An antibody Fv against a PAS domain protein from Niallia circulans

The target is a PAS domain S-box protein from Niallia circulans, possibly just one domain of the full protein. The site considered here spreads across short helices, parts of strands and the loops between them, and mixes polar side chains with hydrophobic ones.

The target sequence is: MNVNDTPSLDFFRILVEHVSDWIWQLNEHWQFTYSNSIVEEILGYSSAEILGQSLFSYIKADEIPTLKTKLSTAKENNKTLYNMDFTMIHRNGYDVLIETNAKPIINSQNIAIGYSGINRDITLWKKNQERATITRYN

The starting Fv, with its heavy and light variable domains, is: VH: DVQLQESGPGLVKPSQSLSLTCSVTGYSIDDYPQWSWIRQFPGNKLEWMGYINVGDETSFNPSLKSRFSITRDTSKNQFFLKLNSVTTEDTATYYCTRDSLDINAMGFWGQGTSVTVSS VL: DIQLTQTTSSLSASLGDRVTISCRASQDNNAIYNWYQQKPDGTVKLLIYYTTLLESGVPSRFTASGSGRDYSLAISNLEQEDIATYFCQQKQPPRNTFGGGTKLEIK

Here is the predicted structure of the unmutated complex.
């Protein structure tokens, strides 16, 4: 279904703003072109604040070179991102573990011009998983 | 090729407003890179003043508080700074910049314009 | 607020030497660090972004490293055109802070 064939783009936007996952779009330069308001609950930044900002402004610094390579390779090959984990930094400076699922935005020449996807905060889940592992071995 | 060039008065009297223009060629300012103003004081210290991006979202250095604003004119491909109530401490070389594509760093700088605040 | 200190304000070295310019943050904030070169005529160019990555067109004799609070730029095989002032920059929204600069002279 083409977005231009929907009854209202405002209707779609309202639905996206009410989900519990962080929904976003990035352009070909990894800059945010859209975010729902859930980013504020996860990272402490409003959606307006992150618009136009590079994704990498919010990535844990030591993970940036690896993530940049993975994303560039995925974009070159029009690849979907499945359950990709990385660390983002909250406005207050602490780590937030993120799971990303995203699809490339493909133009008429079969070239990826961006990504759209969802981010889920998995910090608590990972902490609980680590506690269960430690208990099992002790 | 992306080029940025600052222009404006080189001398401003205390308590007046400083207005500078950044003229951009080779790229539309109505795009998502951050368009910033940086100043360099005597003694070489650099200070980021703020940016404007597409959609007129701005972010400013808190040290400038309500004295500072950035605006743009996309039809002329220019963006502007206005700094109110200047003092001699605002004497500096002023640069306009754009972030590089794909990274969060200022890859494009203007030549800089010297501004002296003096009676 | 975060401050960046480049404790060495001025360095003097010979052609062909290796020098290291230091940048220390007042706290570890998981931030991005960039490095800039300002020539004597005032022109500024980006050298290093995301702490270690070399900008296109910058010679490989420039390298950078760091973690935590301590970051450095190294220049090997110094050439005459390396006469410049070097600035580190930390970016973590909303923060955007520069170090005080290190002026490099070739004797």
């Amino acid at each position: 279904m083409n977005v231009n064939d929907t009854p209202s783009l405002d209707f779609f936007r309202i639905l996206v703003e009410h989900v519990s996952d962080w929904i976003w779009q990035l352009n070909e330069h990894w800059q945010f072109t859209y975010s729902n308001s859930i980013v504020e609950e996860i990272l402490g930044y409003s959606s307006a604040e992150i618009l136009g900002q590079s994704l990498f402004s919010y990535i844990k610094a030591d993970e940036i070179p690896t993530l940049k390579t993975k994303l560039s390779t995925a974009k070159e090959n029009n690849k979907t991102l499945y359950n990709m984990d990385f660390t983002m930094i909250h406005r207050n400076g602490y780590d937030v573990l993120i799971e990303t699922n995203a699809k490339p935005i493909i133009n008429s020449q079969n070239i990826a011009i961006g990504y759209s996807g969802i981010n889920r905060d998995i910090t608590l889940w990972k902490k609980n998983q680590e506690r269960a592992t430690i208990t099992r071995y002790n | 090729d992306v080029q940025l060039q600052e222009s404006g008065p080189g001398l401003v009297k205390p308590s007046q407003s400083l207005s500078l223009t950044c003229s951009v060629t080779g790229y539309s300012i109505d795009d998502y890179p951050q368009w910033s103003w940086i100043r360099q004081f005597p003694g070489n210290k650099l200070e980021w003043m703020g940016y404007i991006n597409v959609g007129d979202e701005t972010s400013f250095n808190p040290s400038l508080k309500s004295r500072f604003s950035i605006t743009r004119d996309t039809s002329k491909n220019q963006f502007f700074l206005k700094l109110n109530s200047v003092t001699t401490e605002d004497t500096a070389t002023y640069y306009c910049t754009r972030d590089s594509l794909d990274i969060n760093a200022m890859g494009f700088w203007g030549q800089g314009t010297s501004v002296t605040v003096s009676s | 607020d975060i401050q960046l200190t480049q404790t060495t304000s001025s360095l003097s070295a010979s052609l062909g030497d290796r020098v290291t310019i230091s940048c220390r943050a007042s706290q570890d904030n998981n931030a991005i660090y960039n490095w800039y070169q300002q020539k004597p005529d005032g022109t500024v160019k980006l050298l290093i972004y995301y702490t270690t990555l070399l900008e296109s067109g910058v010679p490989s004799r420039f390298t950078a490293s760091g973690s935590g609070r301590d970051y450095s730029l190294a220049i090997s095989n110094l050439e005459q055109e390396d006469i410049a002032t070097y600035f580190c920059q930390q970016k973590q929204p909303p923060r955007n802070t520069f170090g005080g600069g290190t002026k490099l002279e070739i004797k």

Numbering runs sequentially along each chain, with no antibody scheme applied. Nothing here is measured: the structures and the effects on binding are all computed predictions. Each candidate is made from the current lead and compared with it, beginning with the starting Fv.

The first candidate carries heavy D102V/N104D, and it is predicted to be the weaker binder. Both positions lie in CDR-H3. In the current lead, heavy Asp102 packs against the target's His29 and hydrogen-bonds to it, while heavy Asn104 bonds to the target's Ser57. Valine cannot make a side-chain hydrogen bond, which may matter, but the candidate yields no reliable pose and the two replacements cannot be separated here.

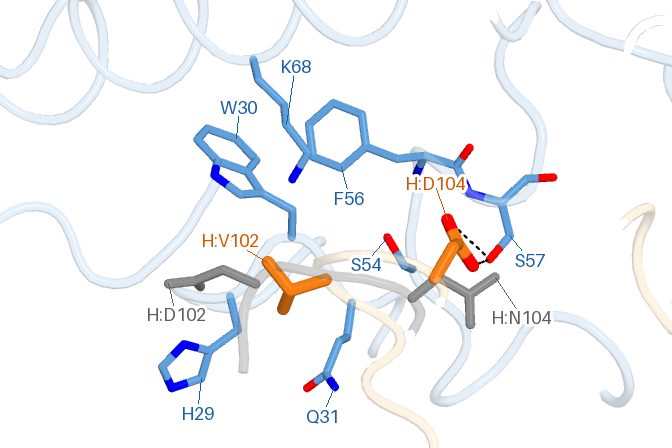
Heavy D102V/N104D near the target's His29 and Ser57, with old side chains in gray, new ones in orange and target residues in blue. Here and below, any dashes link polar atoms that lie close in one sampled model; a bond that most other predictions lack is treated as absent in the text.

When heavy Q34R with light Y50F/T52I is assessed, it is expected to bind less strongly than the current lead. Heavy Gln34, in CDR-H1, hydrogen-bonds to the target's Gln53. In CDR-L2, light Tyr50 rests on the target's Phe56, Ile64 and Lys68, and light Thr52 has no lasting contact. Arginine brings length and charge to a neutral polar pairing, but this complex cannot be placed with confidence either, so the cause stays open.

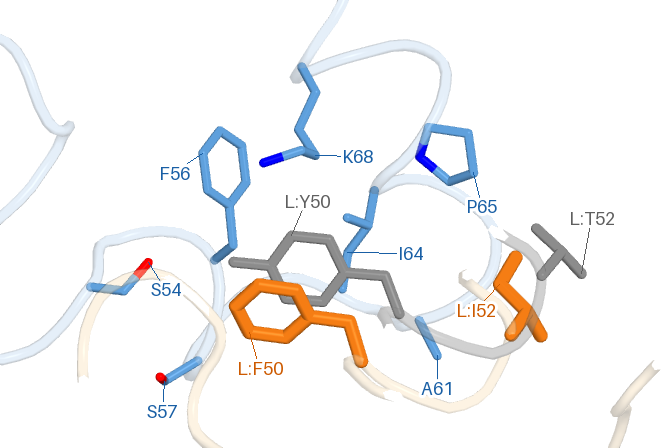
Light Y50F/T52I near the target's Phe56, Ile64 and Lys68.

Following heavy P33V/E57V, the Fv is predicted to bind more strongly. Position 33 in CDR-H1 stays marginal: proline grazes the target's Gln31, and valine grazes Gln31 and Gly52. In CDR-H2, heavy Val57 packs on the target's Ala48 as the glutamate did, and heavy Val54 gains a contact with the target's Leu51. Removing an acid beside the target's Glu49 plausibly helps, though the credit belongs to the pair. This becomes the current lead.

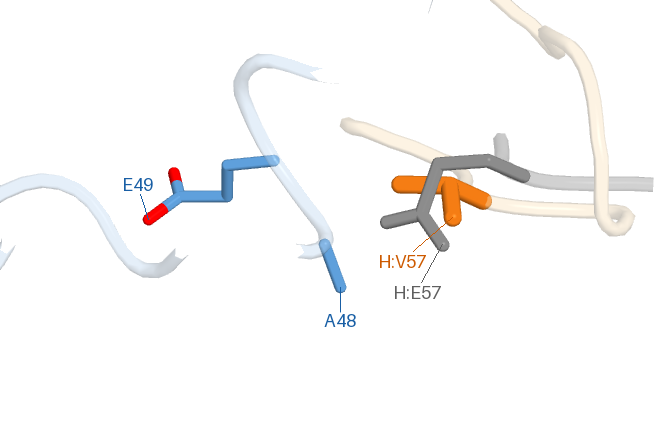
Heavy E57V beside the target's Ala48 and Glu49.

Heavy V33S/D102N modifies the lead next, and the computed affinity falls sharply. Heavy Val33 makes only glancing contact, whereas heavy Asp102 engages the target's His29 and also bonds to Lys68 through a backbone interaction. Asparagine keeps the shape of aspartate without its charge, and serine is smaller and more polar than valine. No dependable pose emerges, and either replacement could be responsible.

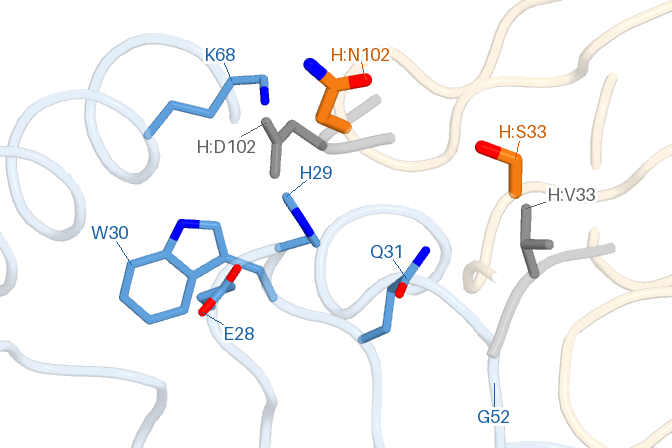
Heavy V33S/D102N near the target's His29, Gln31 and Lys68.

With light N30Y, the modelled association seems to deteriorate. Light Asn30, in CDR-L1, packs on the target's Ile89 and hydrogen-bonds to Asp95 and the backbone of Gly93. Tyrosine gives all of that up and leans on the target's Lys60. The ring is probably too large for the spot where the small amide meets these strand residues.

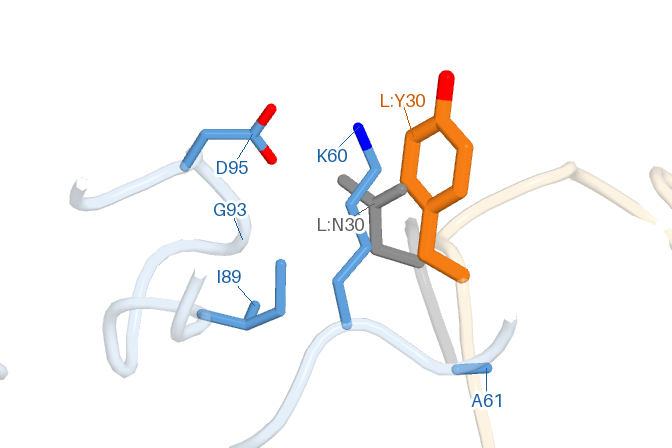
Light N30Y among the target's Lys60, Ile89, Gly93 and Asp95.

The light Q92T candidate is predicted to be neither appreciably stronger nor weaker, and the lead is unchanged. Light Gln92, in CDR-L3, only brushes the target's Ile89, His90, Arg91 and Gly93, and the shorter threonine makes no steady contact. Elsewhere, heavy Val57 and heavy Asn104 lose their packing on the target's Ala48 and Ser57. The glutamine seems to have been contributing little.

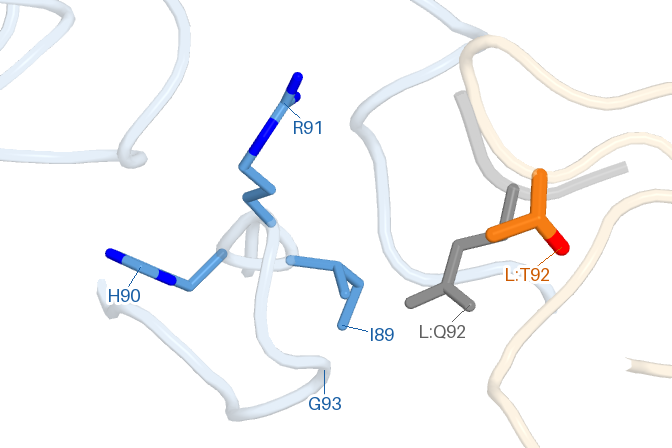
Light Q92T facing the target's Ile89, His90, Arg91 and Gly93.

Assessed at the same position, light Q92F is expected to bind more strongly than the current lead. Where glutamine skimmed the surface, phenylalanine packs on the target's Ile89, Arg91 and Gly93. A broad, flat ring can cover both an aliphatic side chain and the stem of an arginine, which likely explains why it helps when threonine does not. Light Phe92 is carried forward.

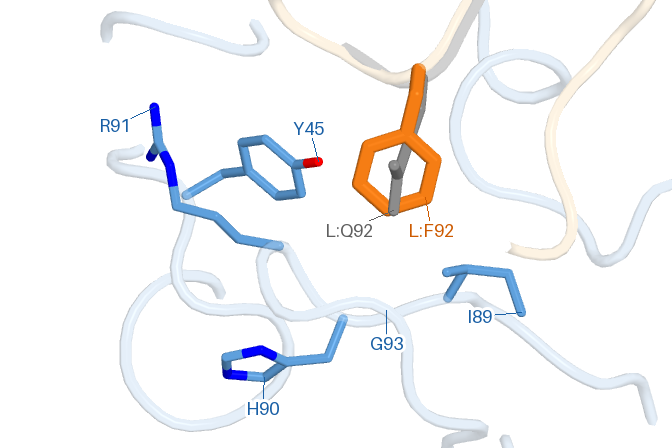
Light Q92F beside the target's Ile89, Arg91 and Gly93.

After heavy N104D, the predicted binding is stronger. Heavy Asn104 packed on the target's Ser57 and hydrogen-bonded to it. Aspartate keeps both interactions and adds bonds to Ser54 and the Ser57 backbone. A carboxylate accepts hydrogen bonds at both oxygens, which suits a cluster of hydroxyl and backbone donors. The replacement joins the lead. It also casts suspicion on D102V in the first candidate, although the background has since changed.

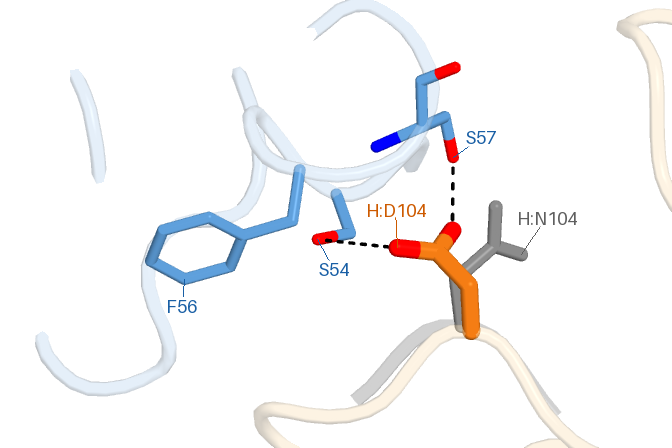
Heavy N104D beside the target's Ser54, Phe56 and Ser57.

Light P93V alters CDR-L3, and the computed affinity holds about steady. Valine preserves the backbone hydrogen bond to the target's Tyr45 and the packing on Tyr45 and Tyr58, losing only the contact with Ser57. One compact nonpolar residue apparently serves as well as the other against these tyrosines. The lead retains proline.

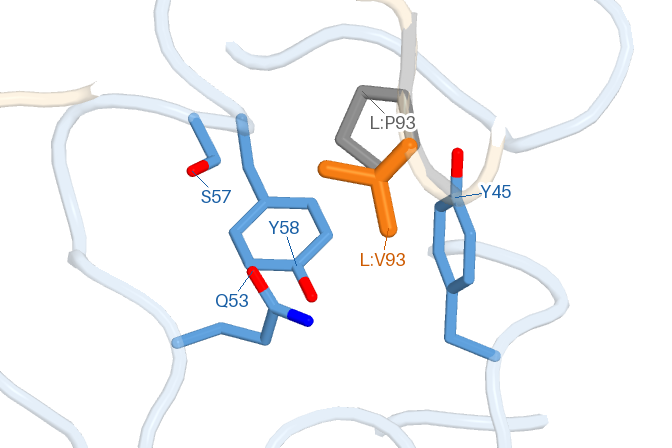
Light P93V against the target's Tyr45, Ser57 and Tyr58.

With heavy Y32H and light F92L together, the predicted association seems to deteriorate severely. In CDR-H1, histidine reproduces the tyrosine's backbone bond to the target's Gln31 and its packing on Thr33 and Gly52. Leucine, however, loses the phenylalanine's hold on the target's Ile89 and Arg91. Heavy Val54, heavy Val57 and light Pro93 also lose packing on the target's Leu51, Ala48 and Tyr45, respectively. The visible local damage is at light 92, but that does not clear the histidine.

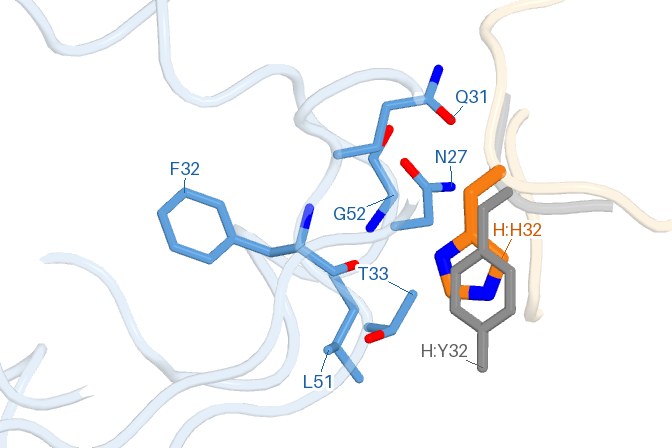
Heavy Y32H near the target's Gln31, Thr33 and Gly52.

Built from the current lead, the heavy V33N candidate comes out as the weaker predicted binder. Valine grazed the target's Gln31 and Gly52, and asparagine has no steady contact at all. The surroundings shift: heavy Tyr32 and heavy Asn53 come off the target's Gly52, and heavy Val54 comes off Leu51. Meanwhile heavy Tyr32 and heavy Leu101 settle on the target's Gln31, the leucine also reaching Ser54. I would infer that position 33 acts mainly by positioning its neighbours.

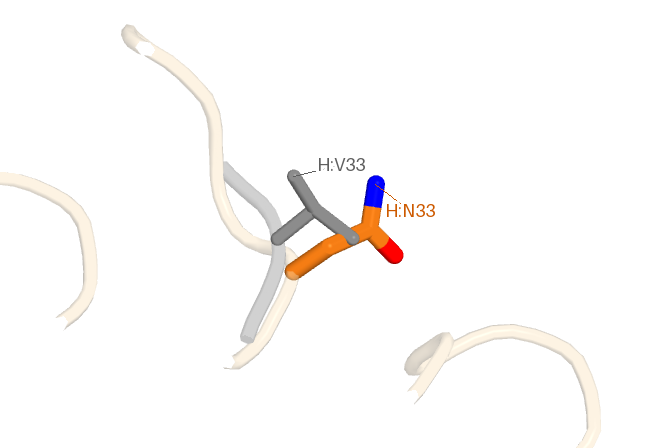
Heavy V33N, with the old binder laid onto the new pose and no target residue close enough to be drawn.

Light I32M/Y50F/P93I is assessed next and is expected to bind less strongly than the current lead. Light Ile32, in CDR-L1, packs on the target's Ser57 and Ile64, and the more flexible methionine holds neither. Light Phe50 and light Ile93 keep their predecessors' contacts. Heavy Asp104 loses its bond to the target's Ser54, and light Asn30 trades packing on the target's Lys60 for bonds to Asp95 and the Gly93 backbone. Methionine is the natural suspect, but it is not tested alone.

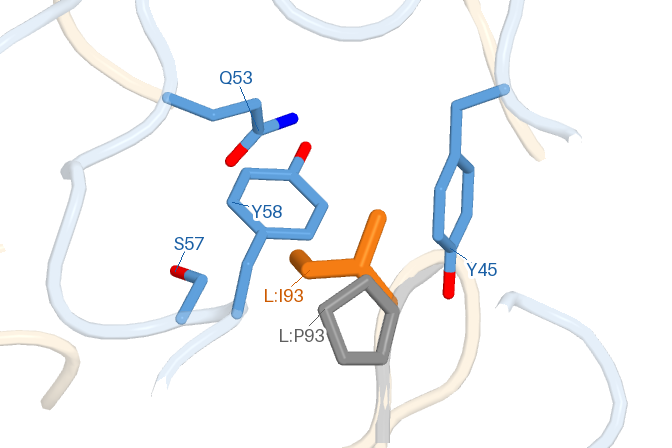
Light P93I beside the target's Tyr45, Ser57 and Tyr58.

Following heavy Q34I with light L53F, the Fv binds more strongly in the prediction. Heavy Ile34 exchanges the glutamine's hydrogen bond to the target's Gln53 for packing on Gly52 and Gln53, and light Lys91 now bonds to that Gln53. In CDR-L2, light Phe53 reaches the target's Pro65, where leucine had no steady contact; aromatic rings often stack well on proline.

The heavy loops adjust too. Heavy Asn53 gains a bond to the backbone of the target's Ala48, and heavy Val57 packs on Glu49. In exchange, heavy Tyr32 and heavy Asn53 leave the target's Gly52, and heavy Val54 leaves Leu51. Both replacements enter the lead, their separate shares unknown.

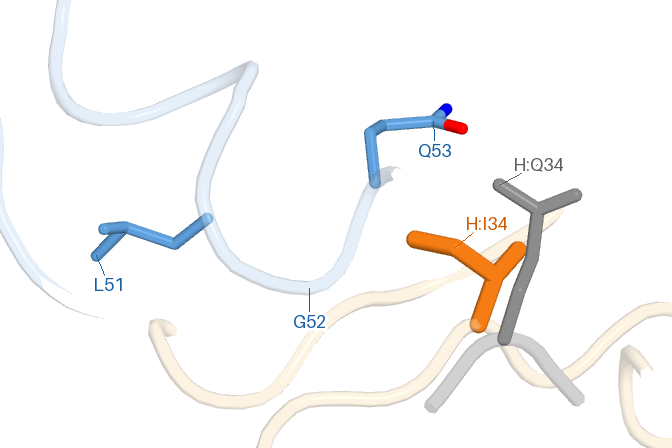
Heavy Q34I beside the target's Leu51, Gly52 and Gln53.

Heavy D104Q changes CDR-H3, and the modelled affinity falls. Glutamine still bonds to the target's Ser54 and Ser57 and adds packing on Ser54, but it loses the bond to the Ser57 backbone. Light Lys91 also loses its bonds to the target's Gln53 and Ser57. Since aspartate outperforms both amides tried here, a short, charged acceptor seems to suit this site, perhaps also by steadying the lysine.

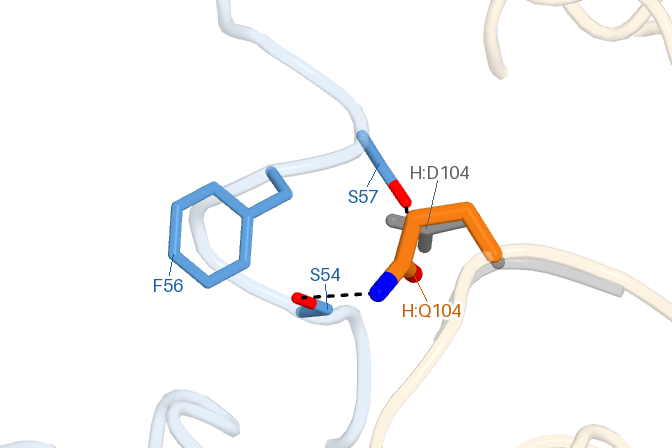
Heavy D104Q beside the target's Ser54, Phe56 and Ser57.

With heavy Y32R, the computed association seems to deteriorate greatly. Arginine keeps the backbone bond to the target's Gln31 and the packing on Thr33, and adds Gly52. Heavy Val54 regains the target's Leu51, while heavy Ile34 loses Gly52 and heavy Asn53 loses its bond to the Ala48 backbone. These modest exchanges hardly explain so large a drop. A flexible, charged side chain may simply be a poor substitute for the tyrosine ring.

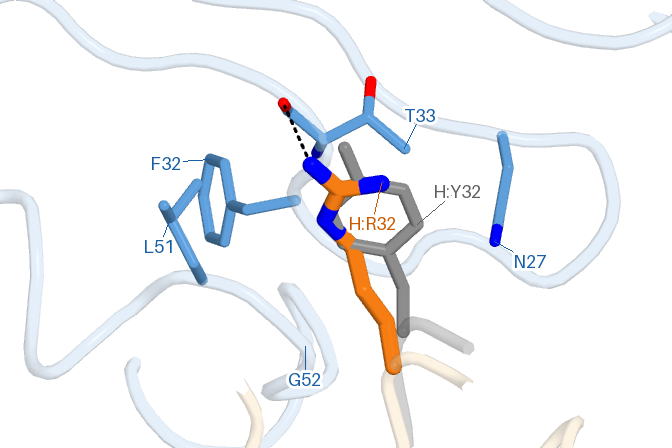
Heavy Y32R near the target's Thr33, Leu51 and Gly52.

The candidate combining heavy D31S/G55A with light P93V is predicted to be the stronger binder. Heavy position 31, in CDR-H1, has no steady contact as either aspartate or serine. In CDR-H2, heavy Ala55 lightly touches the target's Ala48 and Leu51, where glycine had no lasting contact. Light Val93 keeps the interactions with the target's Tyr45 and Tyr58 and swaps Ser57 for Gln53. P93V alone was neutral on an earlier lead, so the gain may come from the heavy replacements or from the combination. All three are carried forward.

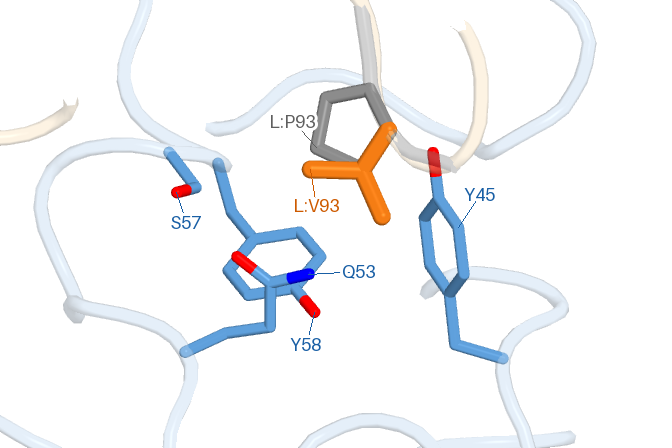
Light P93V among the target's Tyr45, Gln53, Ser57 and Tyr58.

Assessed alone, light Y50F is expected to bind about as strongly as the current lead, which stays in place. Phenylalanine keeps the packing on the target's Ile64 and Lys68 and adds Phe56, while heavy Tyr32 picks up the target's Leu51. Against that, heavy Asp102 loses its backbone bond with the target's Lys68, and heavy Asp104 loses its bonds to Ser54 and the Ser57 backbone. The hydroxyl looks dispensable, suggesting that Y50F was not the main liability in the earlier combinations.

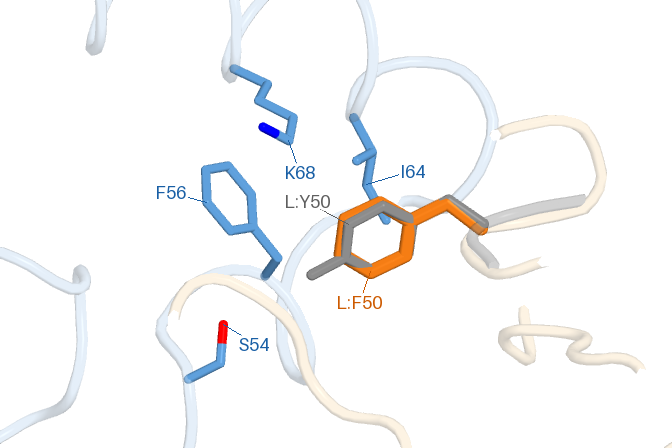
Light Y50F against the target's Phe56, Ile64 and Lys68.

The best design overall carries heavy D31S/P33V/Q34I/G55A/E57V/N104D and light L53F/Q92F/P93V. It is predicted to bind far better than the starting Fv, and its interface is modelled with confidence.

Its sequence is: VH: DVQLQESGPGLVKPSQSLSLTCSVTGYSIDSYVIWSWIRQFPGNKLEWMGYINVADVTSFNPSLKSRFSITRDTSKNQFFLKLNSVTTEDTATYYCTRDSLDIDAMGFWGQGTSVTVSS VL: DIQLTQTTSSLSASLGDRVTISCRASQDNNAIYNWYQQKPDGTVKLLIYYTTFLESGVPSRFTASGSGRDYSLAISNLEQEDIATYFCQQKFVPRNTFGGGTKLEIK

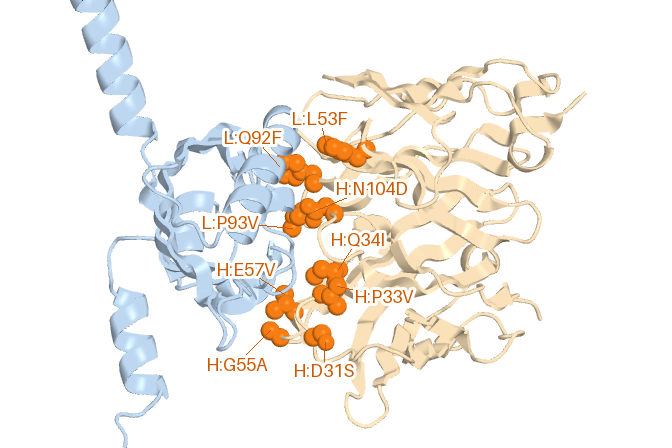
The whole final complex, with the target in pale blue, the binder in pale orange and the side chains that differ from the start as orange spheres.

The predictions favor a polar centre with nonpolar packing around it. The clearest preferences, each supported by single replacements, are aspartate at heavy 104 for the target's Ser54 and Ser57, and phenylalanine at light 92 for its Ile89 and Arg91. They also favor keeping tyrosine at heavy 32 over the target's Thr33, a small amide at light 30 near its Ile89, and valine rather than asparagine at heavy 33. Either aromatic ring serves at light 50 against the target's Ile64 and Lys68, and either proline or valine at light 93 against its Tyr45 and Tyr58.

With less certainty, because they changed only in combinations, the predictions favor aspartate at heavy 102 for the target's His29, isoleucine at light 32 and heavy 34, valine at heavy 57, and phenylalanine at light 53 for the target's Pro65. Heavy Tyr51, heavy Asn53 and light Lys91 supply further hydrogen bonds but were never varied. The replacements to avoid, by these predictions, are arginine at heavy 32, asparagine at heavy 33, a neutral amide at heavy 104 and a bulky ring at light 30.